User: The target is phosphoglycerate mutase from Brevibacterium.

Target sequence: MEIILVRHGESTANAGGVLAGRDDSVELTVTGRTQVREARDLIPELTGDSPAAVFSSPIRRCLMTADELMRPDGSVDASRADPQSAPAARTVLEELSEVHYGEWTGRRIRDLLKEPLWETVRSTPSRARFPGGESLAEVAVRSRAALESACEQAHERGAKAAILVSHGDVIKMMLAHALGMEVDSFQRIAVAPASVSRLVVGKTGSVPPMTVTMLGATARGRRAQARRPGGGR

Starting minibinder: GYTAAENAEDLEKLREALQNRLPDDFLLYILIHEHVKNKKLADKFIDHLDDLAARGLSFDEILDELDDYIDEKIAQ

In silico complex, binder last:
Amino acid sequence: MEIILVRHGESTANAGGVLAGRDDSVELTVTGRTQVREARDLIPELTGDSPAAVFSSPIRRCLMTADELMRPDGSVDASRADPQSAPAARTVLEELSEVHYGEWTGRRIRDLLKEPLWETVRSTPSRARFPGGESLAEVAVRSRAALESACEQAHERGAKAAILVSHGDVIKMMLAHALGMEVDSFQRIAVAPASVSRLVVGKTGSVPPMTVTMLGATARGRRAQARRPGGGR
Amino acid sequence: GYTAAENAEDLEKLREALQNRLPDDFLLYILIHEHVKNKKLADKFIDHLDDLAARGLSFDEILDELDDYIDEKIAQ
């Protein structure tokens, strides 16, 4: 099964320096929507005779990302006034949700950097538990379950690929799992907003069981470099 | 107390750390916190970052503004 992991586009969540977590009021920025439209160029499985099954986190910024991916390019029917006419093909998968930060939700990042738990999150994430929330070890477990569930449901639909729209840490944990990495090392993987990663889940008993074929790719690539002042070589 | 030279050294290290970075929820706050030892100066950078974020700038625009702010503070 071909699995395509898409991080949601740039959002307003951290614009005010607040840990938004599962806050559904957070939306994609104009830049975020543009990033997602451009990411379509990396995902030919969105169209054709047998398009991918699309799964999303229930969090609004991921739902907006999934809807933007599936939206026909350049096509807006002005006669359709119903904003609830989102494509019906996407499936919500709760295990793709953002980390439940509990009491950290809504707090300023500058204050969270002072918490003793911050050091645990940074150095030994497998031991981190957010008060009133979940642990990062639990996120790792549900990330693996989401991958399995998406594979099963895509297969039942006769789809040859599944697209999973989710959050940075959840995607990093899926990639770490596919690479045989320890949970405490998952932050070695970087995934930008609207980035595309790919893995192949082999048949039962395959060796290796999974292969990562694309990691954190973006359609735009890196920011264009400015010309060097004073003449270069 | 930190000298102007010590602050300038910290800010040049911050500039290097900011290069070619991908957007991340905590990244800019972490880099300021880790590289700027003078807490009053670090707080000025965090305040500036909060203001830039409140203006709805993209991540790349924020990086450009932070680079300019580094130049401003080194010149002081």

All structures and binding changes here are computational predictions, not observations.

The first step edits the binder from F to L at position 26, D to Q at 47 and D to E at 60. Can this variant out-bind the start?

Expert: No, it is predicted to fall short, so the start remains the working design. Binder F26 originally nestles against target L19, I109 and W118, while binder D47 pairs with target R110 and binder D60 rests on target R223. The variant cannot be placed reliably, and no single edit can be blamed.

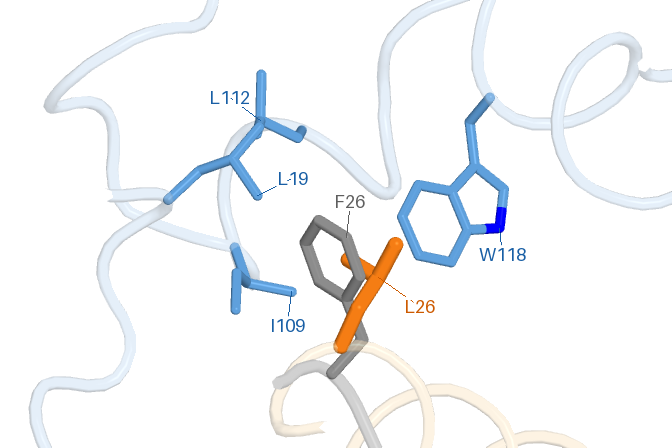
F to L at position 26, with the old side chain gray, the new one orange, and target L19, I109, L112 and W118 blue. Throughout, dashed lines are the polar contacts of just the one model drawn; the text follows the consensus of the predictions, so the two can differ.

User: True or false: N to D at position 7, L to V at 31 and E to D at 72 make a weaker binder.

Expert: False; predicted binding barely shifts, and the edits are not kept. None of these positions holds a steady target contact before or after, which may explain the tie, although the binder moves and its P23 leaves target P193.

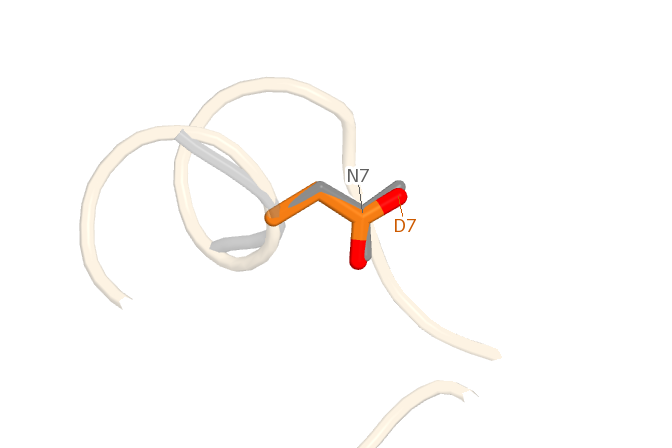
N to D at position 7, overlaid on the new pose, with no target residue close enough to draw.

User: How would binding shift with E to R at position 34?

Expert: It would likely weaken, so E34 stays. It grazes target R122, and an arginine might repel that residue, but the variant has no dependable pose to confirm this.

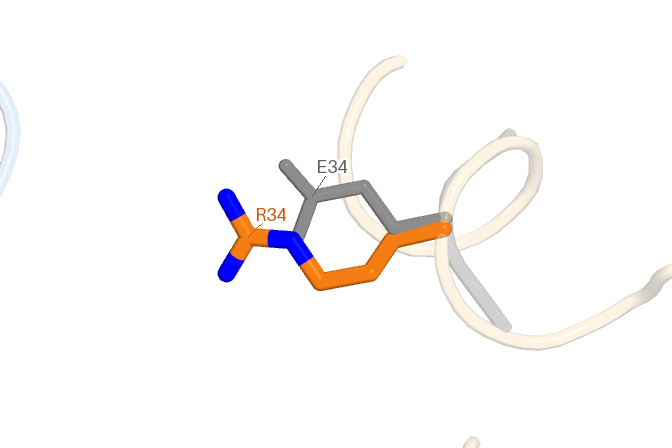
E to R at position 34, overlaid on the new pose, with no target residue within drawing range.

User: Does I to F at position 46 do anything to binding at all?

Expert: Yes, it strengthens predicted binding and enters the working design. Isoleucine lies against target R110, while the larger ring also reaches target L113, plausibly covering that helix better. The pose shifts too: binder D64 pairs with target R228, while binder L22 and P23 lose contacts with target A192, R7 and P193.

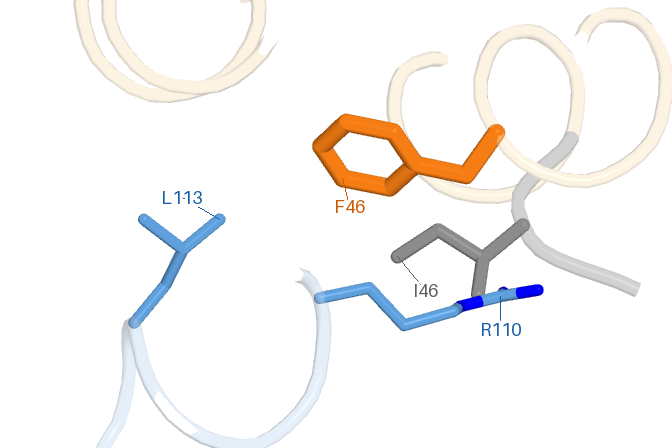
I to F at position 46, beside target R110 and L113.

User: What do D to T at position 25, E to L at 34 and D to E at 47 do to affinity?

Expert: They lower predicted affinity and are dropped. Binder position 25 trades a salt bridge to target R7 and a hydrogen bond to target N14 for contact with target A15. Position 34 loses the bridge it now makes to target R122, while 47 keeps its bridge to target R110. Lost charge pairs may matter, including others broken as the binder moves.

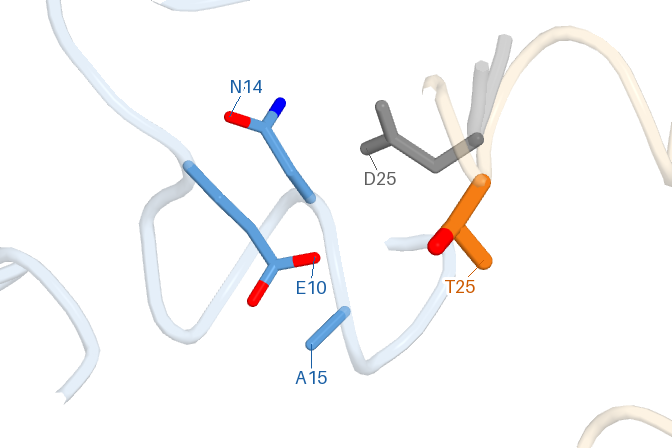
D to T at position 25, overlaid on the new pose near target E10, N14 and A15.

User: Is it correct that a variant with F to S at position 26 outperforms the working design?

Expert: Incorrect; it is predicted to underperform badly and is set aside. The ring's contact with target L19 and I109 seems important in this pose, and with small, polar serine no credible arrangement emerges.

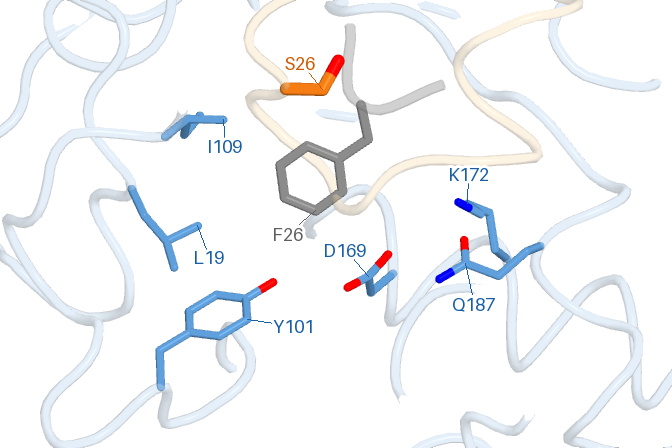
F to S at position 26, among target residues including L19, Y101 and I109.

User: Can a variant with Y to E at position 29, D to L at 47 and D to T at 64 out-bind the working design?

Expert: No, it falls far short in the prediction and is discarded. The edits remove a ring lying against target G17 and I109, plus the acids paired with target R110 and R228. Any of these could matter, and the new contacts are uncertain.

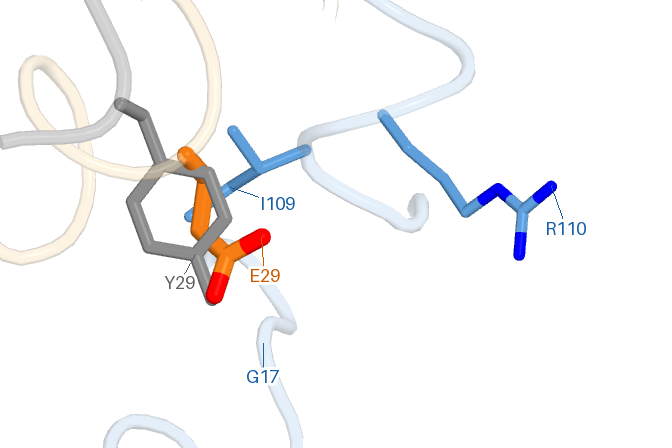
Y to E at position 29, beside target G17, I109 and R110.

User: True or false: D to S at position 24, D to L at 47 and S to F at 58 weaken binding.

Expert: True, modelled binding becomes much weaker, so none is kept. Binder D24 pairs with target K172 and hydrogen-bonds to the backbone of target V191, binder D47 pairs with target R110, and binder S58 only brushes target E10 and T31. Losing the acids is a plausible cause, though no trustworthy pose supports it.

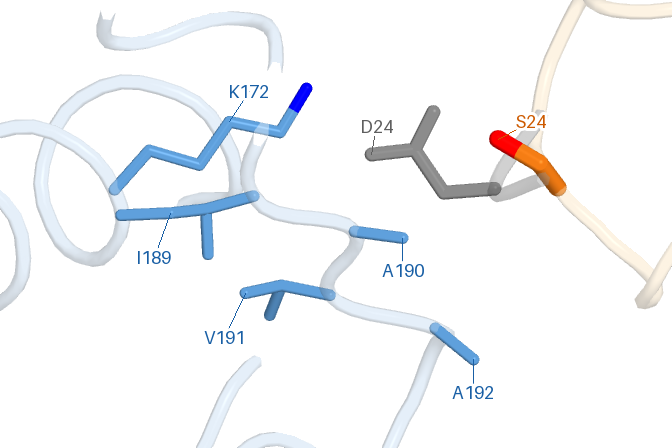
D to S at position 24, near target residues including K172 and V191.

User: How would binding shift with just Y to D at position 29?

Expert: It would likely weaken sharply, so Y29 stays. The variant's placement is unresolved, but a short, charged side chain presumably cannot replace the ring against target G17 and I109.

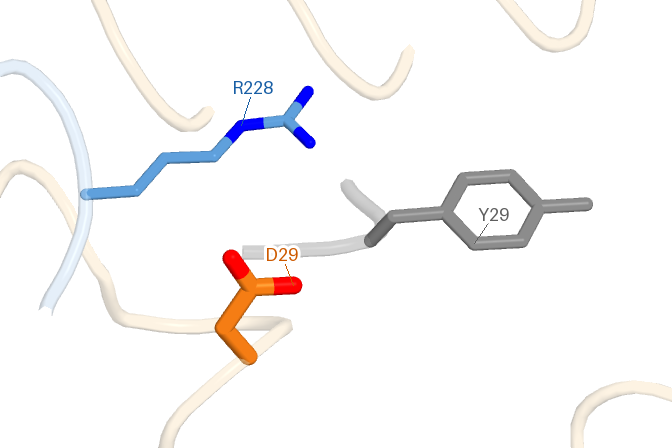
Y to D at position 29, overlaid on the new pose near target R228.

User: Do F to H at position 26, E to D at 34 and A to F at 53 affect binding at all?

Expert: Yes, they greatly weaken predicted binding and are left behind. They put a more polar ring by target L19 and I109, shorten the acid paired with target R122, and add bulk where alanine skims target A15 and G16. No reliable complex emerges, and their effects cannot be separated.

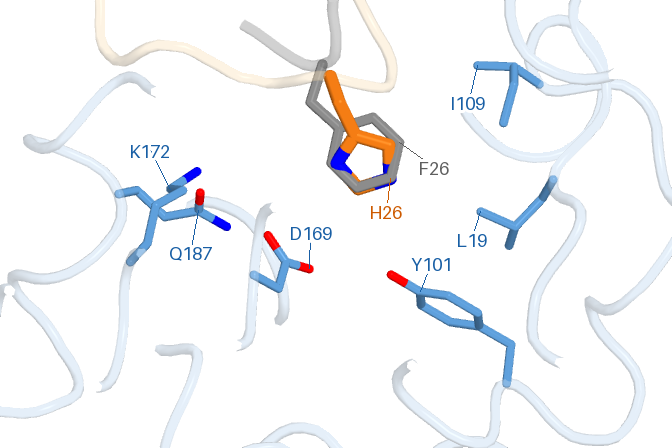
F to H at position 26, among target residues including L19, Y101 and I109.

User: What does F to G at position 46 do to affinity?

Expert: It lowers computed affinity, so F46 stays. Glycine loses target L113 and hardly reaches target R110. The shifted binder gains hydrogen bonds from its Y29 and D43 to target G16 and R110, apparently too little compensation for the missing side chain.

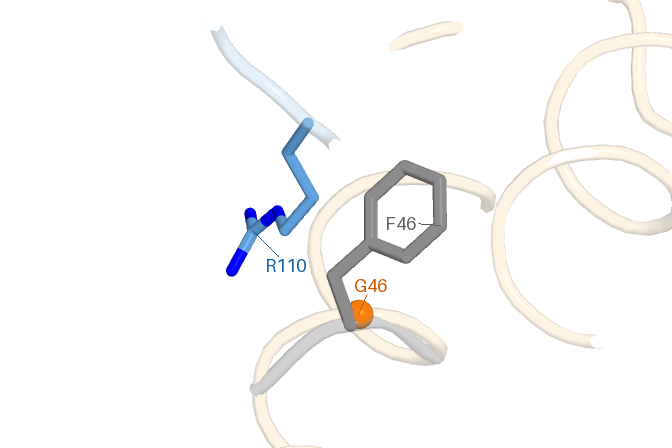
F to G at position 46, overlaid on the new pose beside target R110.

User: Is it correct that Y to V at position 29 improves on the working design?

Expert: Incorrect; it is predicted to underperform, and Y29 remains. Valine keeps target I109 and adds target R110 and L113, but loses target G17, while binder D64 parts from target R228. Tyrosine's reach toward G17 may matter more than those additions.

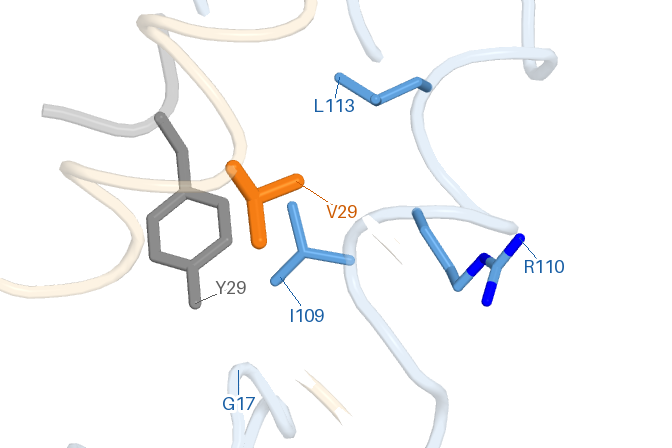
Y to V at position 29, with target G17, I109, R110 and L113.

User: Can a variant with L to P at position 22, D to K at 25 and F to S at 26 out-bind the working design?

Expert: Yes, by a large predicted margin, and it becomes the working design. In a shifted pose, binder position 25 leaves target R7 and N14 to form a salt bridge with target E10 and lie against target A15. Position 26 gives up target L19 and I109 for a hydrogen bond to the backbone of target N14. Proline, like leucine before it, makes only glancing contact.

Serine alone does badly in step 6, so its value seems to depend on its new neighbours. No single edit can take the credit.

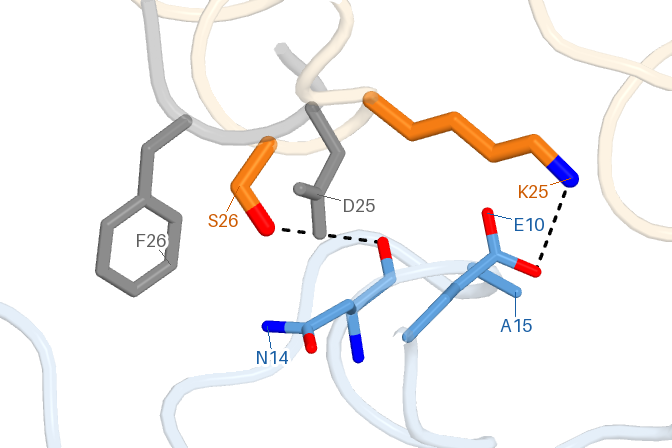
D to K at position 25 and F to S at 26, overlaid on the new pose with target E10, N14 and A15.

User: True or false: F to D at position 46 makes a weaker binder.

Expert: False; expected binding barely shifts, and F46 is retained. Aspartate loses target L113 but stays against target R110 and adds a salt bridge to it, so charge pairing may offset the lost hydrophobic contact.

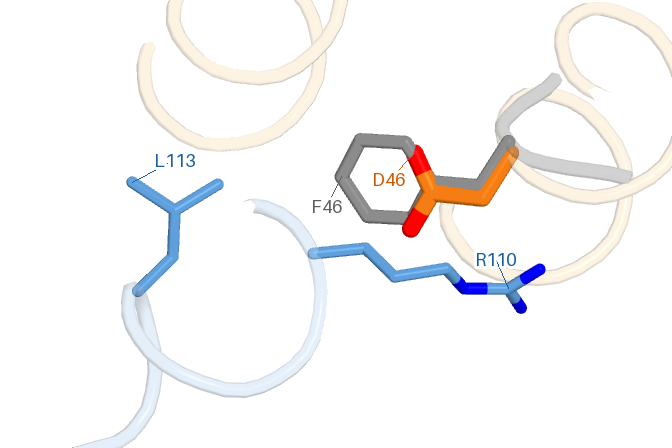
F to D at position 46, beside target R110 and L113.

User: How would binding shift with R to A at position 21?

Expert: It would probably strengthen, and the edit joins the working design. Neither side chain steadily touches the target, so local contacts don't explain this. The pose shifts and binder D50 gains a salt bridge to target R108, suggesting an indirect effect.

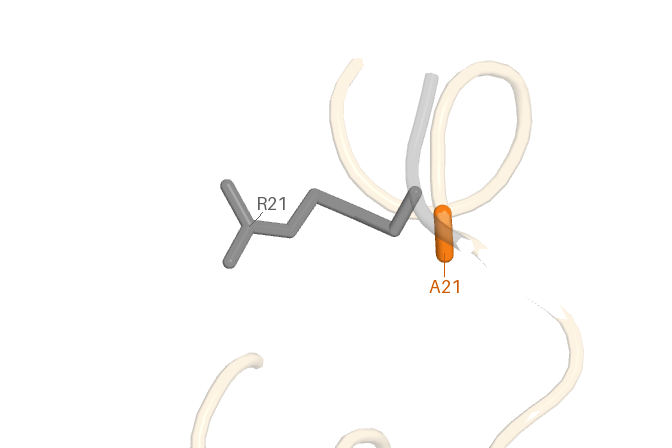
R to A at position 21, with no target residue near enough to show.

User: Does H to V at position 33 do anything to binding?

Expert: Yes, it weakens predicted binding, so H33 stays. Both side chains meet target L113, leaving the cause unclear, though the loss of binder D50's bridge to target R108 may contribute.

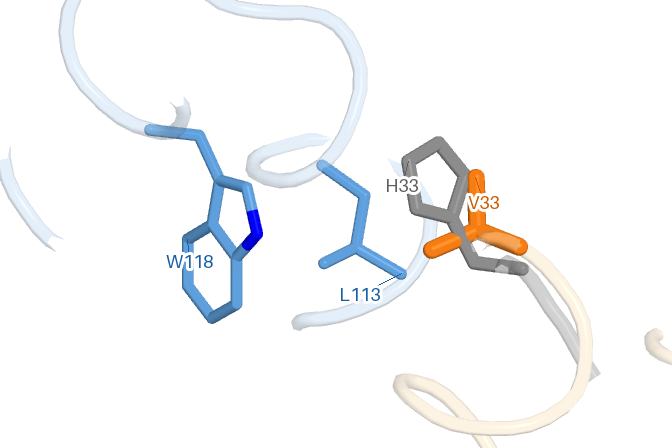
H to V at position 33, near target L113 and W118.

User: What does D to T at position 24 do to affinity?

Expert: It lowers predicted affinity steeply and is not kept. Binder D24 now pairs with target R7 and rests on target P193, whereas neutral threonine only grazes them. As the pose shifts, binder K25, S26 and D50 lose contacts with target A15, N14 and R108 respectively, suggesting that the acid anchors the wider interface.

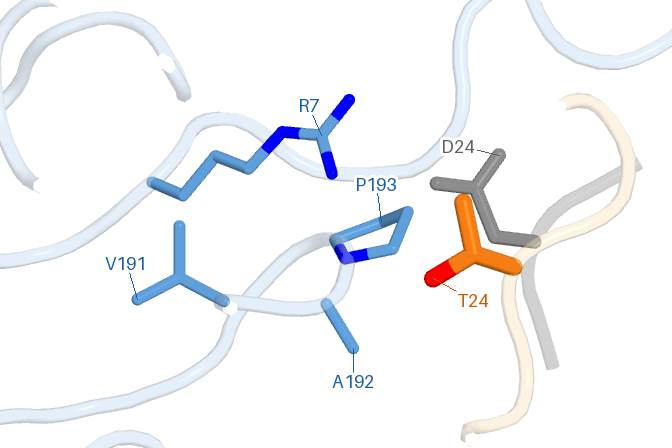
D to T at position 24, with target R7, V191, A192 and P193.

User: Which design ranks best overall?

Expert: The one carrying A21, P22, K25, S26 and F46, which is predicted to bind far better than the start, with a confidently modelled interface.

Its sequence: GYTAAENAEDLEKLREALQNAPPDKSLLYILIHEHVKNKKLADKFFDHLDDLAARGLSFDEILDELDDYIDEKIAQ

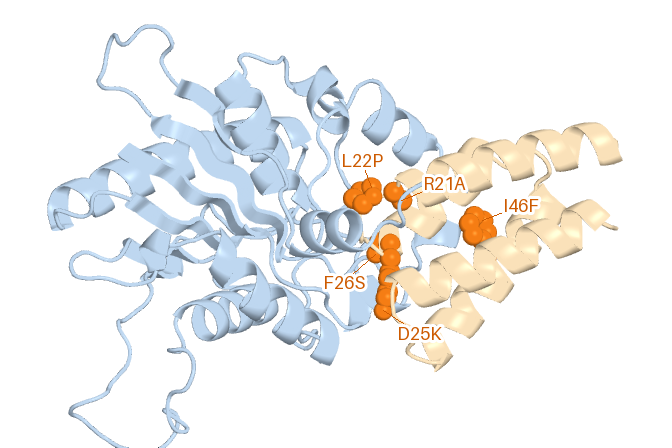
The final complex, with the target pale blue, the binder pale orange and side chains that differ from the start as orange spheres.

User: What does this target want from a binder?

Expert: The predictions favor an acid at binder position 24 for target R7. They favor lysine at 25 for target E10 and serine at 26 for the backbone of target N14, taken as a set with proline at 22, and alanine over arginine at 21.

For packing, they favor binder Y29 against target G17 and R110, and binder H33 against target L113. Position 46 suits either a ring spanning target R110 and L113 or an acid pairing with R110. Binder I30 sits on target W118, and binder D43, D47, D50 and D60 meet the target's basic K114, R110, R108 and R220, though no step isolates these.

They disfavor threonine at 24, aspartate or valine at 29, valine at 33, arginine at 34, glycine at 46, and serine at 26 without its companion edits.